Substitutions in a minibinder against a small CPxCG-related zinc finger protein

The site on this small CPxCG-related zinc finger protein from Haloferacaceae poses a mixed chemical problem. Several arginines lie beside nonpolar side chains and exposed strand backbone, so a binder has to cover greasy surface without stranding charges or hydrogen-bonding groups. The starting design, a 77-residue minibinder, meets the site with its second and third helices.

Target sequence: MTDSYVCPHCGHIEERPYRVRLIVLTCPDCGENGRFIHRSLADRLDEVPEPQRPEDWEEMPLDDRLRYAIREELLDISFTGPI

Starting binder sequence: SRRELMEEARELLEEIERLFEIVKKLPVSEKTKKNIEIDIMFYKEHLGAAEKAGTKRDFRDLIKFGKRLRAELRSLQ

Folding the sequences together gives this model.
């Protein structure tokens, strides 16, 4: 089973045989070198309560949302080490 | 080679961490410092995973990001 990482700009999916919160890739679809976030963290960002979201949340790329969430301590986003 | 790229990514991280220690002492906003700290954490996590199970592409893309992070750190001095 591989882990999926989402391009924050276009939604392109990359798979890797390792689990981390985020990987850095140059997206083959949009060309941006960006912070591809783990699919499960993208899902958990949708769970951030609306009152805690900044007004521009919907305009933020996913990786900016993740960084905001970590900085503001909005989610417990720690991963345990590999299996 | 993969090993050469891995070594380059490691050396770049060392430089990034050295630059960040300088930036931490500067009158830069705490938001900016925290954002950079988080990006360094992302770099370190990906590097560690890439060392165990990554490819040359993983290292090349990480190095590109690291060079941007290094440039940002230099610009704050």
């Amino acid at each position: 089973m591989t882990d999926s990482y989402v391009c924050p700009h276009c939604g392109h999916i990359e798979e890797r045989p390792y689990r981390v919160r985020l990987i850095v890739l140059t997206c083959p679809d949009c060309g941006e070198n960006g912070r591809f976030i783990h699919r499960s963290l993208a899902d958990r960002l949708d769970e951030v309560p609306e009152p805690q979201r900044p007004e521009d949340w919907e305009e933020m790329p996913l990786d900016d949302r993740l960084r905001y969430a970590i900085r503001e301590e909005l989610l417990d986003i720690s991963f345990t080490g590999p299996i | 080679s993969r090993r050469e790229l891995m070594e380059e990514a490691r050396e770049l991280l060392e430089e990034i961490e050295r630059l960040f220690e300088i930036v931490k002492k500067l009158p830069v906003s705490e938001k900016t410092k925290k954002n950079i700290e988080i990006d360094i954490m992302f770099y370190k996590e990906h590097l560690g995973a890439a060392e165990k199970a990554g490819t040359k592409r993983d290292f090349r893309d990480l190095i590109k990001f690291g060079k941007r992070l290094r440039a940002e750190l230099r610009s704050l001095q």

All structures here are computer models, and every effect on binding is predicted from them, not measured. Each round makes substitutions in the template, meaning the best binder so far, and is compared with it.

Round 1. The substitutions are H46→E in helix 2 and D61→K in helix 3. Binder H46 lies against target Y18, I23 and V24, hydrogen bonding to Y18 and the V24 backbone. Binder D61 touches target L25 and hydrogen bonds to T26 and N33. Computed binding goes down sharply. No reliable pose emerges, so disruption of these hydrogen bonds is only a plausible cause.

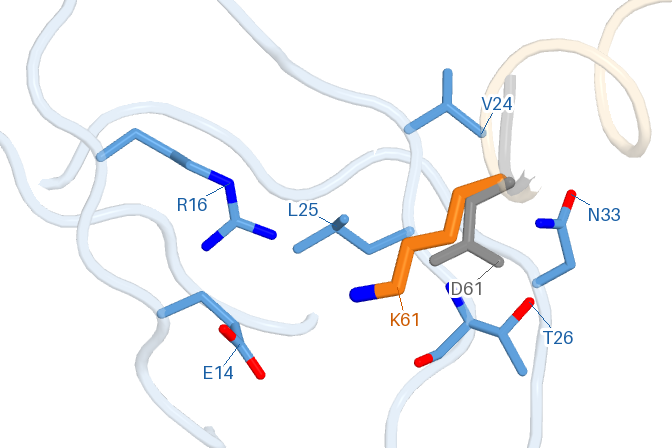
D61→K overlaid on the template pose near target L25, T26 and N33, with the old side chain gray, the new one orange and target residues blue. These views use one predicted model apiece and draw its polar contacts as dashes; the discussion ignores those that don't recur across predictions.

Round 2. E51→A, R57→E, D61→K and K64→S are combined. Binder E51 has no steady partner, R57 pairs with target E14, D61 holds target T26, and K64 rests on target N33. The modelled interface deteriorates severely, and the binder cannot be placed with confidence. Two charge reversals on helix 3 may be responsible, but neither is isolated.

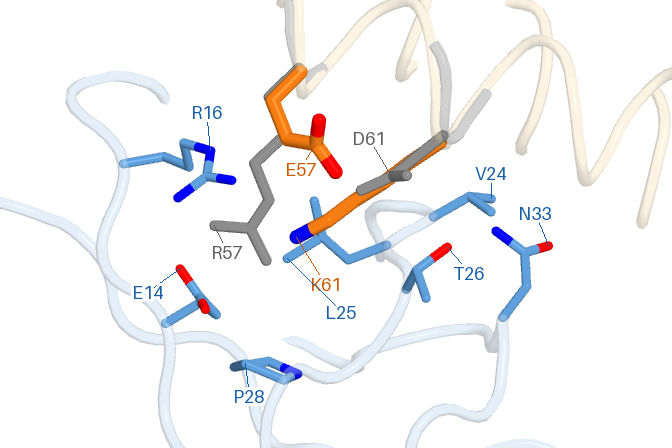
D61→K and R57→E overlaid on the template pose near target E14, R16, T26 and N33.

Round 3. Helix 2 receives K34→M and I38→E. Binder K34 leans on target R71, and I38 on target R67, I70 and R71. Computed binding goes up, and this variant becomes the template. M34 still touches target R71, while E38 forms salt bridges with target R67 and R71 and reaches F79. Charge pairing is a likely contributor, though removing a lysine beside an arginine could also help.

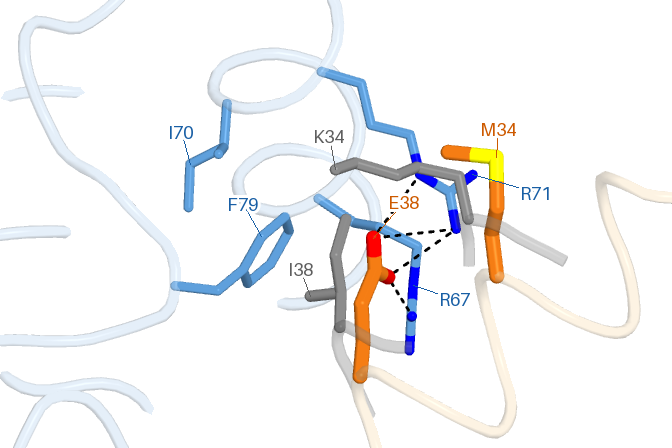
I38→E and K34→M with target R67, I70, R71 and F79.

Round 4. This round makes N35→H, H46→E, D58→N and D61→E. Binder N35 hydrogen bonds to target R71, H46 and D58 to target Y18, and D61 to target T26; D58 also pairs with target R16. Computed binding drops a long way. With no trustworthy pose and four polar sites altered, the loss cannot be assigned.

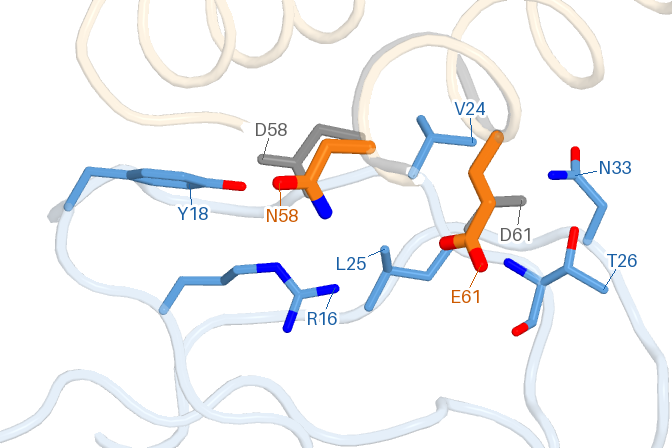
D61→E and D58→N overlaid on the template pose near target R16, Y18 and T26.

Round 5. E38→Y alone replaces the glutamate that bridges target R67 and R71 and touches F79. The modelled interface deteriorates. Y38 lies against target I70 and F79 but makes neither salt bridge, which suggests that the ring's nonpolar contact does not repay the lost charge pairing.

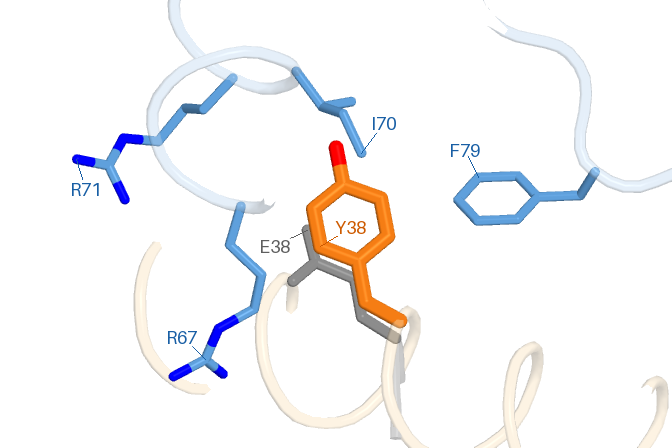
E38→Y with target R67, I70, R71 and F79.

Round 6. D61→H and K64→L alter helix 3, where D61 hydrogen bonds to both the side chain and backbone of target T26, and K64 touches target N33. A large fall in computed binding follows. The pose is uncertain, but a histidine ring may be unable to reproduce the carboxylate's hydrogen bonds.

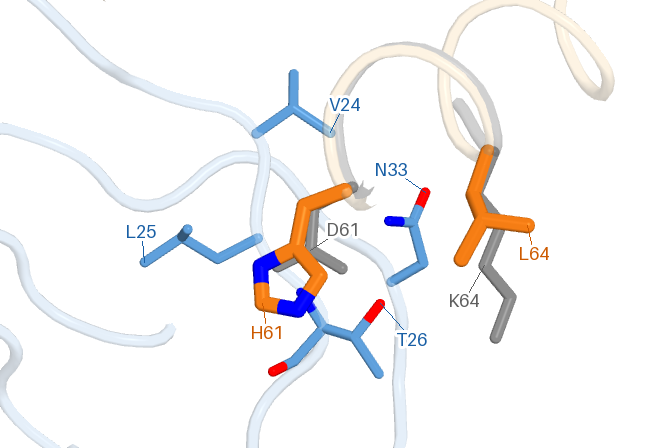
D61→H and K64→L overlaid on the template pose near target V24, L25, T26 and N33.

Round 7. E38→Q and D61→H replace two acids, one paired with target R67 and R71 and the other bonded to target T26. The modelled interface deteriorates greatly, leaving no dependable pose. Glutamine cannot form salt bridges, yet the histidine shared with round 6 also casts suspicion on position 61.

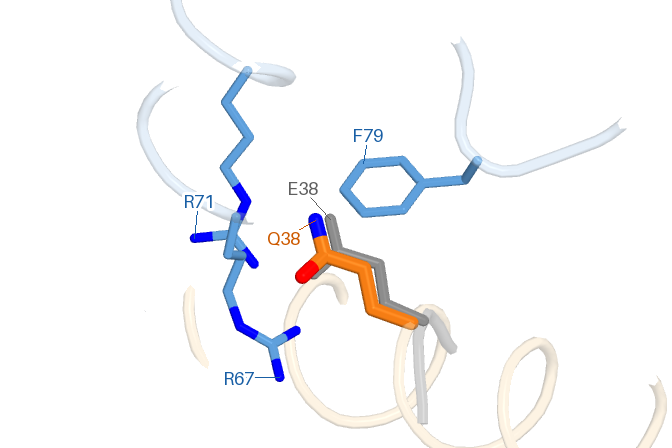
E38→Q overlaid on the template pose near target R67, R71 and F79.

Round 8. H46→D accompanies R68→M. Binder H46 sits against target Y18, I23 and V24, while R68 in helix 3 hydrogen bonds to target N33. Computed binding goes down steeply. D46 keeps target I23 and the V24 backbone bond but loses Y18, and M68 touches target N33 without hydrogen bonding. A small acid probably covers the nonpolar patch poorly, although either substitution could contribute.

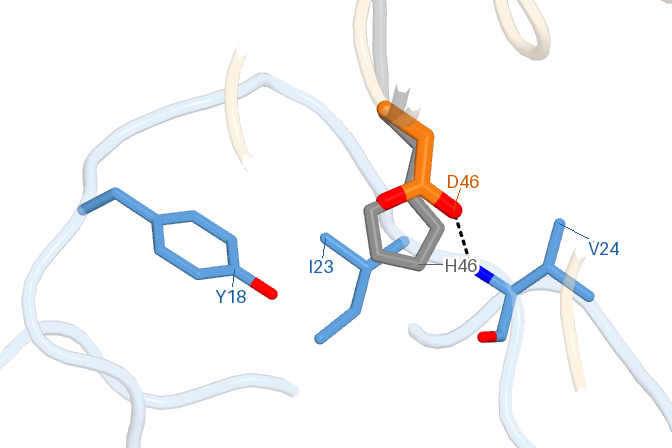
H46→D with target Y18, I23 and V24.

Round 9. M34→K and E38→I restore the starting residues facing target R67 and R71, while D58→E and F65→Y change helix 3. Binder D58 bonds to target R16 and Y18, and F65 covers target V24 and R35. The modelled interface improves greatly, giving a new template. E58 keeps both bonds and now also presses against target Y18, Y65 retains the phenylalanine's contacts, and I38 regains target I70. Since the reversions undo an earlier gain, the benefit probably comes from E58, Y65 or both, perhaps through glutamate's longer reach.

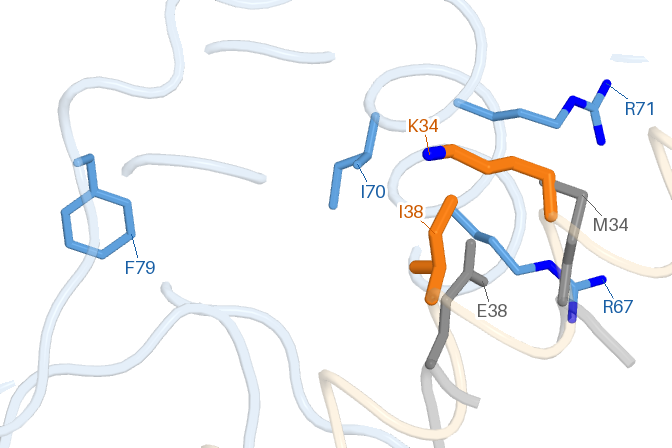
E38→I and M34→K with target R67, I70, R71 and F79.

Round 10. The substitutions are E45→D and D61→L. Binder E45, in helix 2, touches target V20 and bonds to both the side chain and backbone of target R21; D61 holds target T26. Computed binding falls heavily. D45 keeps the salt bridge but loses the backbone bond and target V20. L61 touches target V24, L25 and N33 with no hydrogen bonds, and binder H46 loses target Y18. Shortening one acid and removing the other may both be costly.

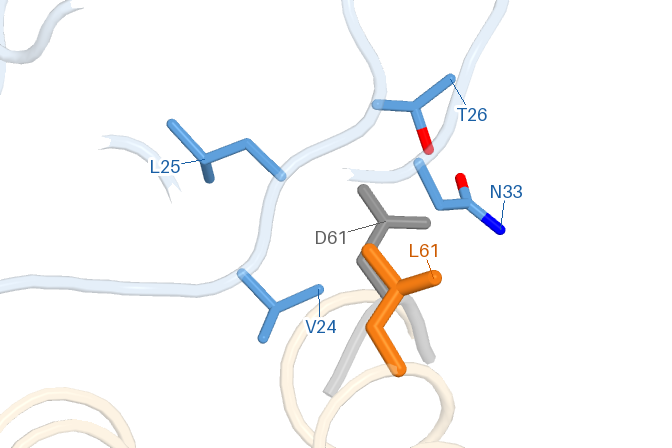
D61→L with target V24, L25, T26 and N33.

Round 11. F42→L, K52→R, D61→E and R68→P enter together. Binder F42, in helix 2, nestles among target L22, R35, L66, R67 and I70. K52 grazes target I83, while D61 and R68 bond to target T26 and N33, respectively. Computed binding is essentially unchanged, and the template stays. L42 touches target R21, L22 and I70, E61 preserves the bonds to target T26, and R52 and P68 have no steady partners. Unless opposing effects cancel, either acid can serve at 61 and the R68 bonds are dispensable.

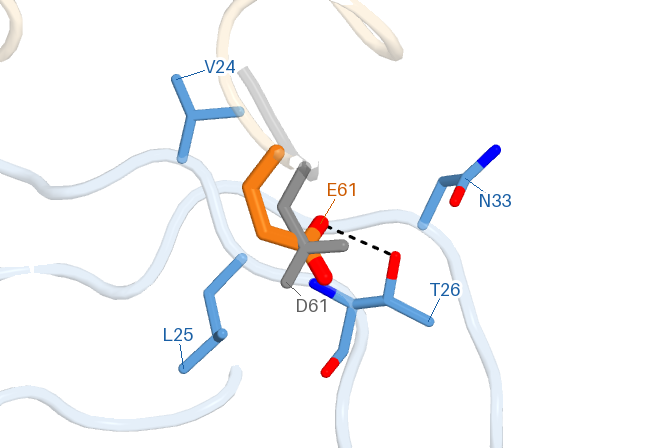
D61→E with target V24, L25, T26 and N33.

Round 12. This round combines K52→E, E58→D, D61→E and Y65→F. Binder K52 brushes target I83, E58 engages target R16 and Y18, D61 holds target T26, and Y65 covers target V24 and R35. The modelled interface deteriorates markedly. D58 keeps target Y18 but loses the R16 salt bridge, while E61 still bonds to target T26, F65 keeps the same partners, and E52 has none. Undoing the helix 3 changes of round 9 is a likely cause.

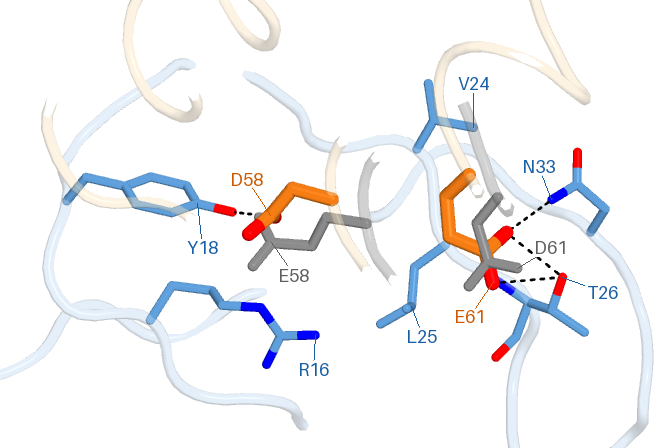
D61→E and E58→D with target R16, Y18, T26 and N33.

Round 13. E45→H and H46→F change neighbours that contact target V20 and R21, and target Y18, I23 and V24, respectively. Computed binding goes down by a wide margin. H45 leaves target R21 for F79, while F46 touches target L22, I23, V24 and R35 without hydrogen bonding. The lost salt bridge and the shift away from target Y18 are both possible causes.

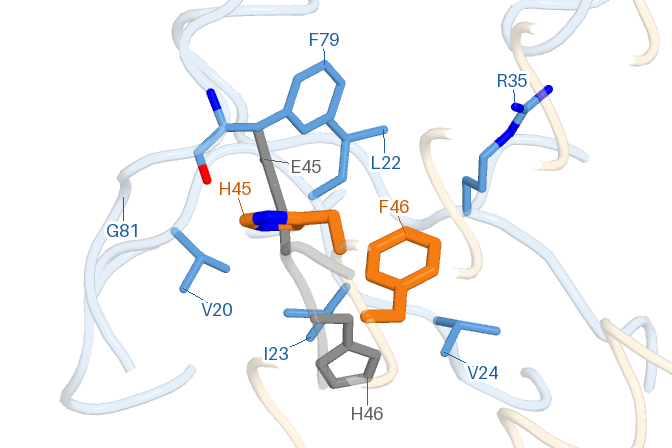
H46→F and E45→H with target V20, L22, I23, V24, R35 and F79.

Round 14. M41→T is paired with E58→D. Binder M41, in helix 2, lies along target R21, and E58 engages target R16 and Y18. The modelled interface deteriorates. T41 scarcely reaches target R21, and D58 keeps its polar bonds but no longer presses on target Y18. Both replacements may simply be too short.

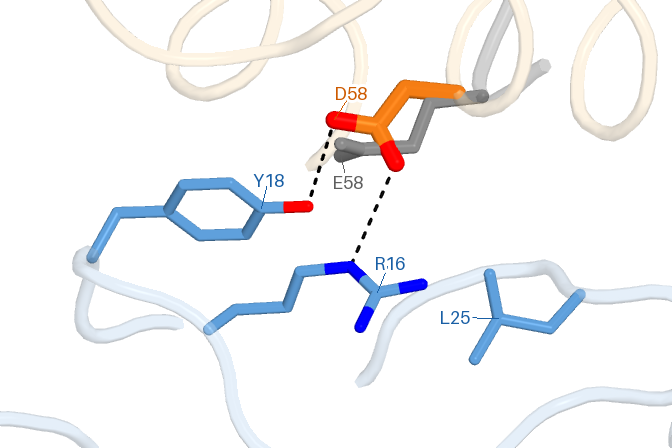
E58→D with target R16, Y18 and L25.

Round 15. M41→K alone replaces the methionine resting on target R21. Computed binding goes up, and the variant is carried forward as the template. K41 lies against target F79, which binder I38 and F42 now touch as well. No new salt bridge appears, so the gain probably reflects better packing around that ring.

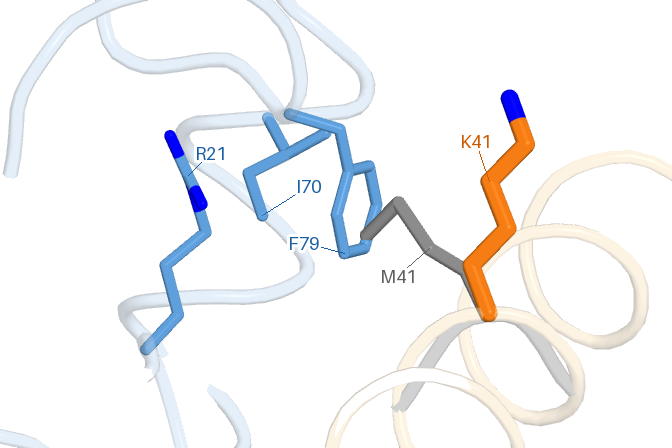
M41→K with target R21, I70 and F79.

Round 16. H46→F alone replaces the histidine that contacts target Y18, I23 and V24 and hydrogen bonds to two of them. The modelled interface holds about level, and the template is kept. F46 touches all three without hydrogen bonds, suggesting that a ring covering this patch is sufficient. It also makes E45→H the likelier cause in round 13, although the template has since changed.

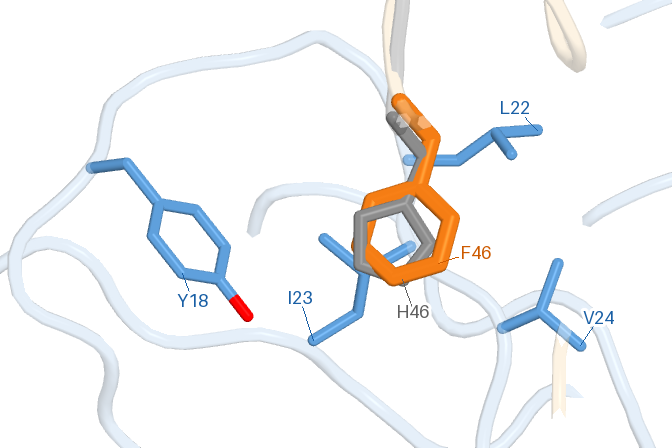
H46→F with target Y18, L22, I23 and V24.

The best design is that of round 15, which differs from the start by M41→K, D58→E and F65→Y. Its predicted binding is far better than the start's, and its interface is modelled with confidence. In this model binder Y65 also hydrogen bonds to target R35.

Final binder sequence: SRRELMEEARELLEEIERLFEIVKKLPVSEKTKKNIEIDIKFYKEHLGAAEKAGTKREFRDLIKYGKRLRAELRSLQ

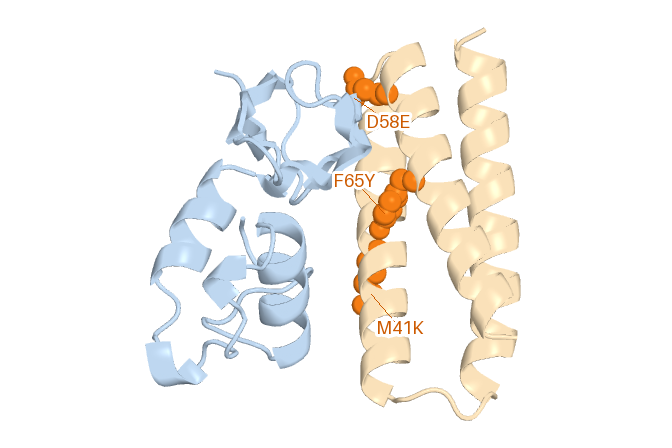
The final complex, with the target pale blue, the binder pale orange and the M41→K, D58→E and F65→Y side chains as orange spheres.

The predictions favor a binder that meets the target's arginines with acids and covers the nonpolar surface between them. On helix 2, D39, which is never varied, pairs with target R35 and R67, and E45 pairs with target R21. Position 46 suits a ring, histidine or phenylalanine, over target Y18, I23 and V24. Binder I38, K41 and F42 gather around target F79, although glutamate is also accommodated at 38 and leucine appears tolerable at 42. On helix 3, the favored arrangement is an acid at 61 for target T26, with E58 reaching target R16 and Y18 and Y65 covering target V24 and R35; the separate contributions of those last two remain unresolved.

The predictions disfavor tyrosine in place of glutamate at 38. Less certainly, because the evidence comes from combined substitutions, they argue against lysine, histidine or leucine at 61, an acid at 46, histidine at 45, and shorter side chains at 41, 45 and 58.